Side-chain replacements in a minibinder for L-fucose mutarotase

The target, a bacterial L-fucose mutarotase: MNAHIARHCLMLDLRNDPTVIAQYDAYHEAVWPEVLEALKASGIVDMTIWRRETRLVMLIKTEPDFSFDKLVAGPDVHPRVTEWNALMASFQQPLPNASTKEWQPAKLAFNMQTQLKRP

The starting design, a 92-residue minibinder: SRRLSPRERRVFMAFFNFFPPSPEEIREAGRNGGMAELARRLLAKARRKGSDEELVAKFKEQLKKPGSPFPKNEEERREIEEGFREFLRRNR

The predicted pose of the binder on its target:
Amino acid sequence: MNAHIARHCLMLDLRNDPTVIAQYDAYHEAVWPEVLEALKASGIVDMTIWRRETRLVMLIKTEPDFSFDKLVAGPDVHPRVTEWNALMASFQQPLPNASTKEWQPAKLAFNMQTQLKRP
Amino acid sequence: SRRLSPRERRVFMAFFNFFPPSPEEIREAGRNGGMAELARRLLAKARRKGSDEELVAKFKEQLKKPGSPFPKNEEERREIEEGFREFLRRNR
């Protein structure tokens, strides 16, 4: 199990509007049950989202074949998840110099455990 | 629960943008349902403050302003406006 868990770091921004920020926080304090169920069923083992001002960082652990696009944008997504994704998209904006409002993967720059295991 | 149409989703998103729910209302709706439940709660609040005619007039004015996820053209604007009127009729 753990040998195949993948870790990902993704980034995105919120629109720079205090009302947007407050609403985003409030939605994530009480995430809809159907959304939580979809996350669990999709192969996400763990997820946290961190916010500083308008910058978001998502940290997830997934099964190896997880596809983020199928979860958040696919036509077979649960109706409640479709509603949730539409709401979230209305709060979000692209990172600087990005051409899309989708979550952008960050490059892994350092892994302490991998370095400690070097021969 | 019933799947919302794309038009219904756009109507509710516009409604939430023009009449933003409070953080407490958002948290409470998360315990009890999605967009439709939140929209019904906001409508009840709006109706305590004024008539449906006043609400529709304000909604129409807000639809003319630029913003996402708002209409890109006149046809879409009319569709969202009609959808909002339908929402009010269904929730008398």

The site is mostly helical. On the target, one stretch presents Q23, A26, Y27 and E29, another presents P79, R80, T82, E83, A86, L87, S90 and F91, and loops add R15, A30, W32 and K101. All structures and binding outcomes here are computed predictions, not assay results.

Each candidate is compared with the baseline, the best design up to that point. Residues belong to the binder unless identified as the target's.

1. What does I26L do in helix 2? It is predicted to destabilize the complex greatly. I26 rests against target Q23, A26 and Y27, whereas the leucine candidate cannot be placed reliably on the target. The two side chains are equal in size, which suggests that the position of the branch matters.

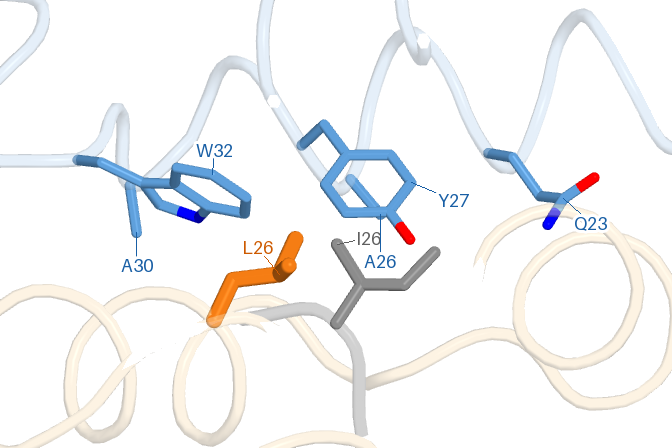
I26L, with the old side chain in gray, the new one in orange, and target Q23, A26, Y27, A30 and W32 in blue. Only one of the repeated predictions is pictured each time, with dashes for its possible hydrogen bonds; only those that persist from model to model count as bonds in the text.

2. How does M35D, in helix 3, fare? This candidate is expected to be a much weaker binder. M35 lies against target E83 and L87 and makes a backbone hydrogen bond to that glutamate. With aspartate, no dependable binding arrangement emerges, plausibly because a negative charge replaces a nonpolar chain beside an acidic residue.

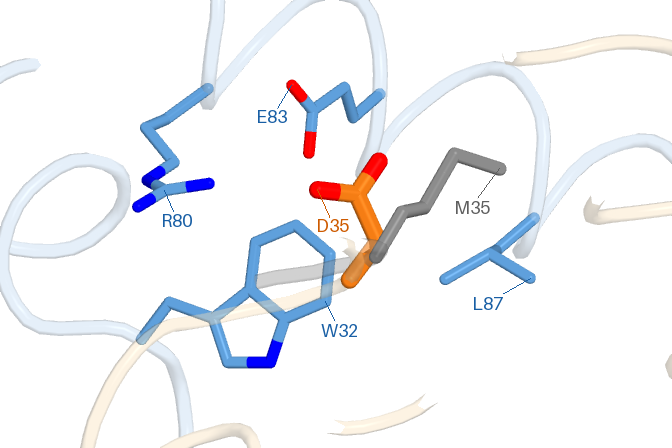
M35D laid onto the earlier design's pose, with target W32, R80, E83 and L87.

3. What happens with R9Q in helix 1? The candidate is predicted to bind more tightly, and becomes the baseline. Arginine leans on target T82, while the shorter, neutral glutamine only grazes target T82, E83 and A86. R3 gains a hydrogen bond to target T82, so the benefit may lie in making room for a neighbor.

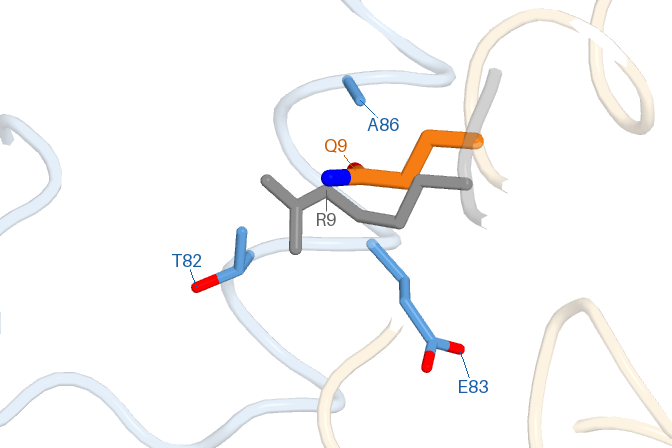
R9Q beside target T82, E83 and A86.

4. How does helix 2 respond to A29D? The replacement is predicted to destabilize the complex. Alanine lightly brushes target W32 and R80, and aspartate keeps only the touch on the tryptophan. A carboxylate may be costly here because it gains no charged partner.

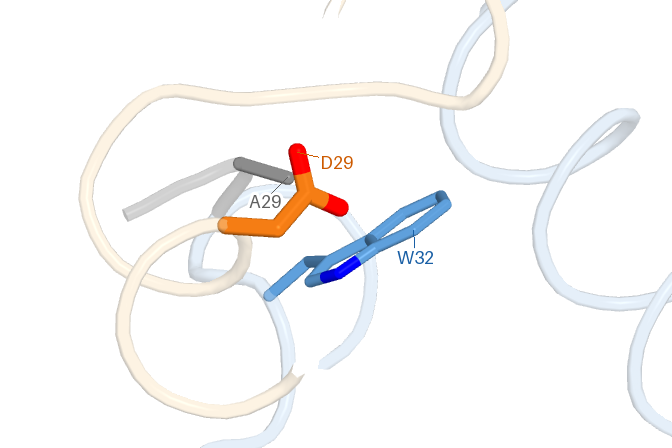
A29D next to target W32.

5. What comes of putting a ring in helix 2 with I26H? Much weaker binding is predicted. Isoleucine's fit against target A26 and Y27 gives way to an uncertain placement of the whole binder. A flat, polar imidazole seems a poor match for this nonpolar patch.

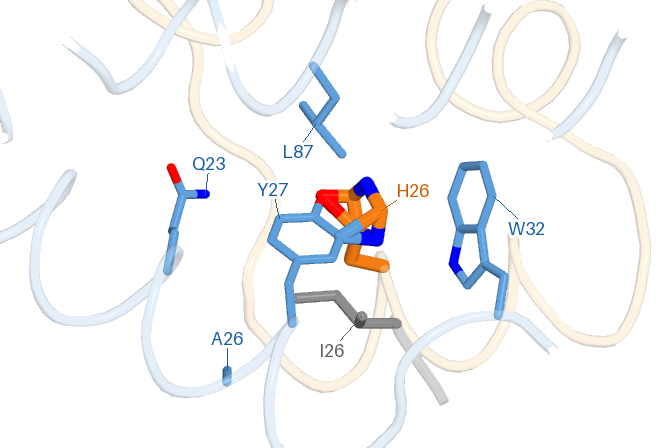
I26H among target Q23, A26, Y27, W32 and L87.

6. What is the effect of the loop replacement P69D? It is predicted to stabilize the complex, and is carried forward. Proline sits against target S90, whereas aspartate just reaches target K101. Elsewhere, Q9 settles against target A86, P23 against target A22, and R31 against target A30. Attraction to the lysine and a freer loop could both contribute.

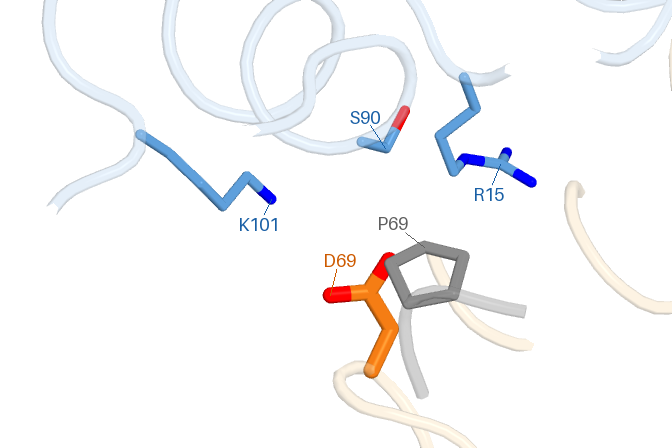
P69D with target R15, S90 and K101.

7. Does removing a helix 2 side chain with N32G matter? Yes, the candidate is expected to be a weaker binder. The backbone hydrogen bond to target R80 survives, but R31 loses contact with target A30. Glycine's flexibility may loosen this part of the helix.

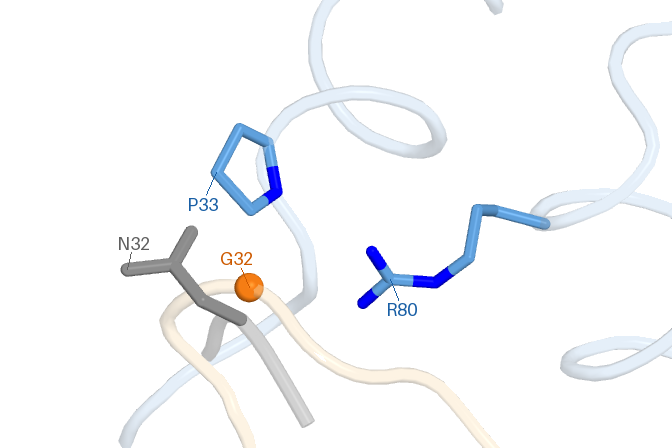
N32G near target P33 and R80.

8. What follows from G34D, in the loop before helix 3? The candidate is predicted to bind far more weakly. Glycine skims target W32, R80 and E83, while aspartate reaches only the arginine. R3 also loses its hydrogen bonds to target T82 and the backbone of target V77, and Q9 comes off target A86. An added side chain may push the binder out of position.

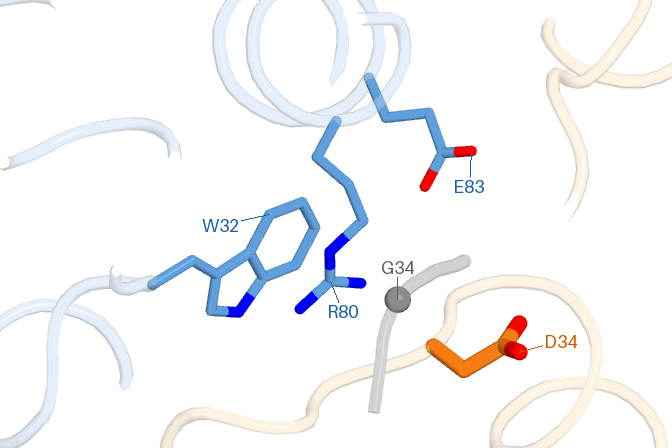
G34D with target W32, R80 and E83.

9. How does the nonpolar exchange M35L play out in helix 3? A large destabilization of the complex is predicted. Methionine engages target E83 and L87, but leucine yields no trustworthy bound structure. Taken with M35D, this suggests that the position needs methionine's long, unbranched shape as well as its nonpolar character.

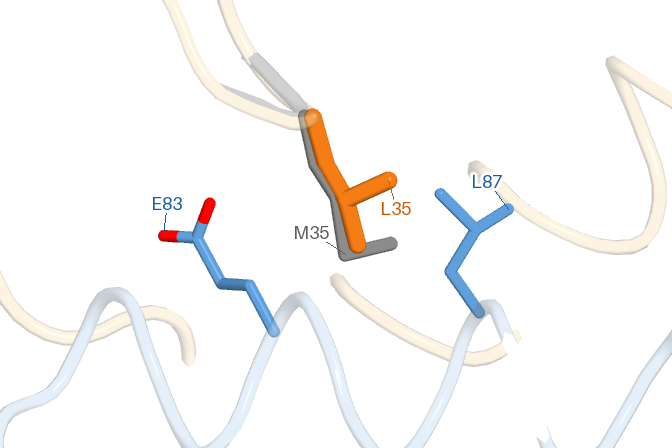
M35L beside target E83 and L87.

10. What about P21Q, in the loop before helix 2? This is expected to be a far weaker binder. P21 has a backbone hydrogen bond to target Q23, and with glutamine the binder's position becomes uncertain. Glutamine could make the same backbone bond, so proline's contribution is probably to hold the loop in shape.

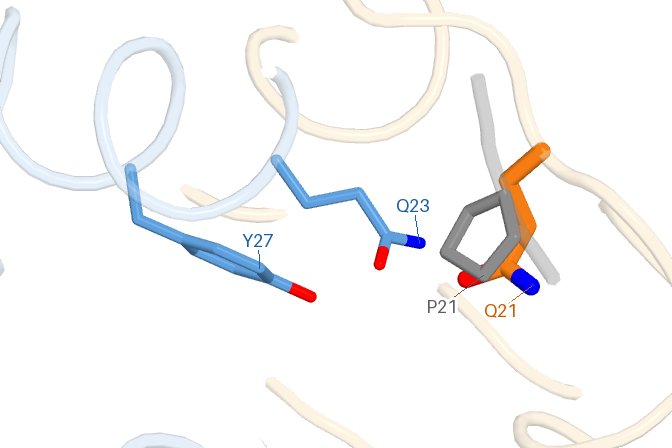
P21Q laid onto the earlier design's pose, with target Q23 and Y27.

11. What does L4A do in the N-terminal loop? It is predicted to make binding much weaker. Leucine lies against target E83, and the alanine candidate has no well-defined place on the target. A methyl group is probably too short to cover the glutamate's carbon chain.

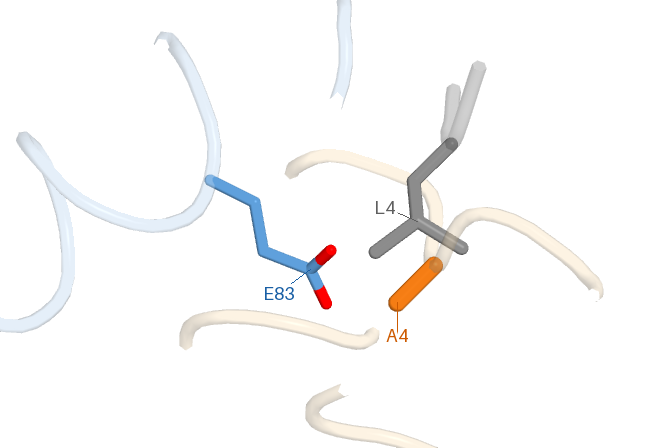
L4A next to target E83.

12. And what does M13A do in helix 1? It is expected to give a stronger binder, and joins the baseline. Methionine presses on target L87, while alanine only brushes target L87 and S90. N17 gains hydrogen bonds to target R15 and S90, and Q9 now rests on target E83. In exchange, R3 loses its bond to target T82, P21 its backbone bond to target Q23, and P23 its contact with target A22. The smaller residue may let helix 1 seat more favorably.

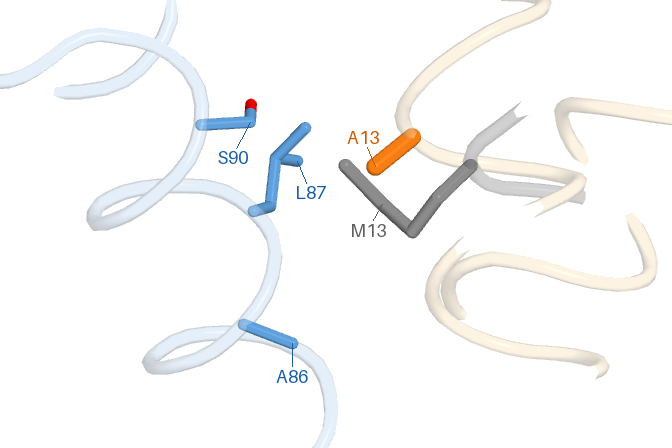
M13A facing target A86, L87 and S90.

13. With A13 in place, how does the reversal Q9R fare? The candidate is predicted to bind more weakly. Arginine keeps glutamine's contacts with target E83 and A86 and adds target T82. Other contacts appear, including a salt bridge from K65 to target D17, but F70 leaves target S90. That loss may matter, though the contacts do not clearly explain the outcome.

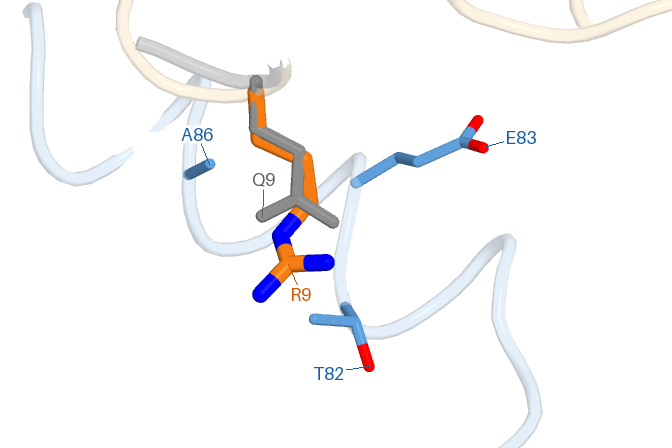
Q9R beside target T82, E83 and A86.

14. What if the loop before helix 3 takes a neutral amide, as in G34N? The complex is predicted to be strongly destabilized. Of glycine's light contacts with target W32, R80 and E83, only the arginine remains, although A13 gains contact with target L87 and P20 with target T19. The resemblance to G34D points to bulk or backbone geometry more than charge.

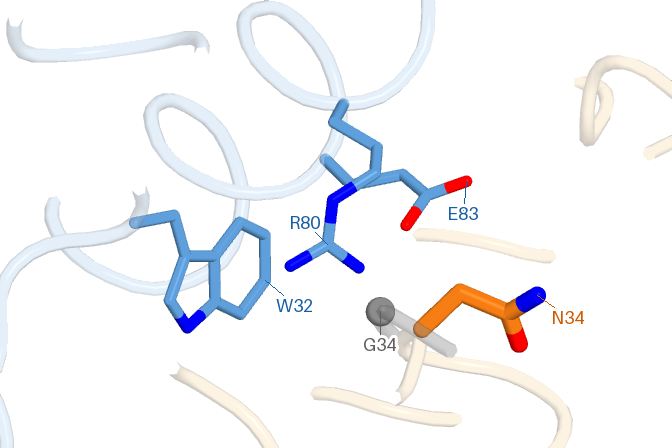
G34N with target W32, R80 and E83.

15. How does the polar replacement L4N affect the N-terminal loop? The result is expected to be a much weaker binder. Asparagine hydrogen-bonds to target E83, where leucine offers a nonpolar surface. Despite some new contacts elsewhere, F16 loses target L87, F70 loses target S90, and the baseline's salt bridge from D69 to target K101 breaks. Leucine's bulk apparently helps position the wider interface.

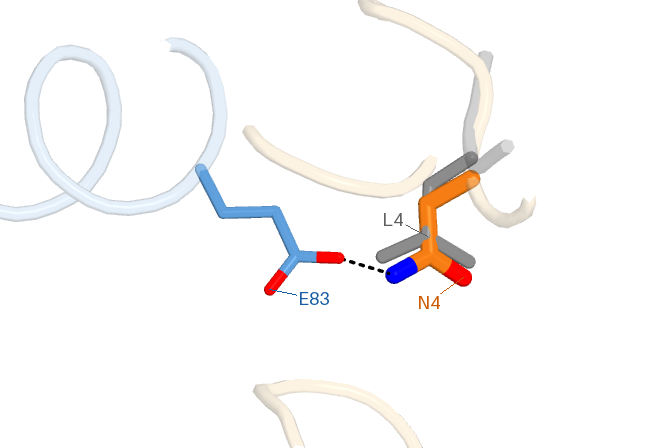
L4N next to target E83.

16. What does I26L do in helix 2 of the present baseline? Again, the candidate is predicted to bind far more weakly. This time leucine meets target A26 and Y27 just as isoleucine does, while Q9 loses target E83 and K65 pairs with target D17. These changes hardly account for so large an effect, though a need for isoleucine's shape would fit every replacement tried here.

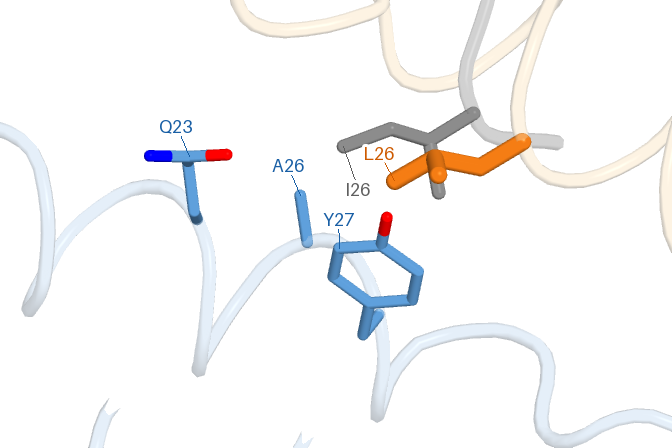
I26L against target Q23, A26 and Y27.

17. What happens when G33W adds a large ring to helix 2? Predicted binding is about unchanged, and the baseline stays. Both residues merely graze target R80, which suggests that the ring lies mostly outside the interface. Gains elsewhere, including a backbone hydrogen bond from I26 to target W32, may offset F70's lost contact with target S90.

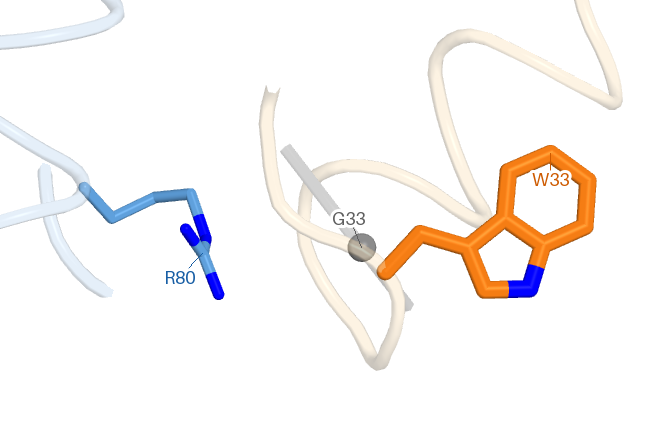
G33W near target R80.

The best design overall carries R9Q+M13A+P69D and is predicted to bind far more tightly than the starting design, with a confidently modelled interface.

Its sequence: SRRLSPREQRVFAAFFNFFPPSPEEIREAGRNGGMAELARRLLAKARRKGSDEELVAKFKEQLKKPGSDFPKNEEERREIEEGFREFLRRNR

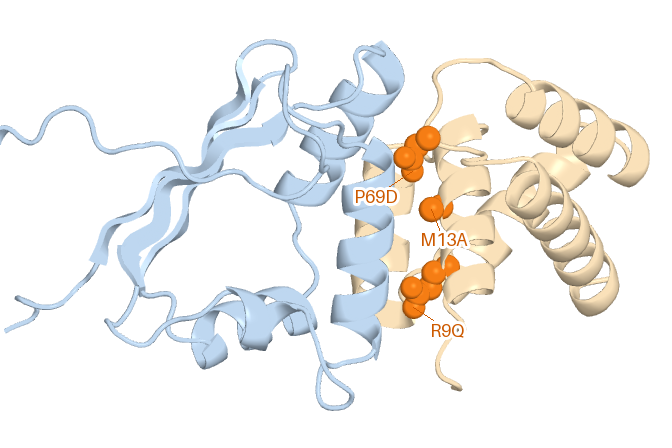
The whole final complex, with the target in pale blue, the binder in pale orange and the side chains of R9Q+M13A+P69D as orange spheres.

What does this target want from a binder? The predictions favor nonpolar side chains of particular shapes: isoleucine at 26 against target A26 and Y27, methionine at 35 against target E83 and L87, and leucine at 4 along target E83. In the final model, F16 on target L87 and L38 on target Y27 extend this surface. N17 bonds to target R15 and S90, and R27 pairs with target E29, though none of these four binder positions is varied here.

Around that core, the predictions favor glutamine over arginine at 9, a small alanine at 13, and aspartate at 69 within reach of target K101. They also favor keeping P21, N32 and G34, probably for the backbone shape they support, while position 33 tolerates tryptophan without benefit. They argue against aspartate at 29 or 35, an added side chain at 34, a small or polar residue at 4, and treating leucine as interchangeable with I26 or M35.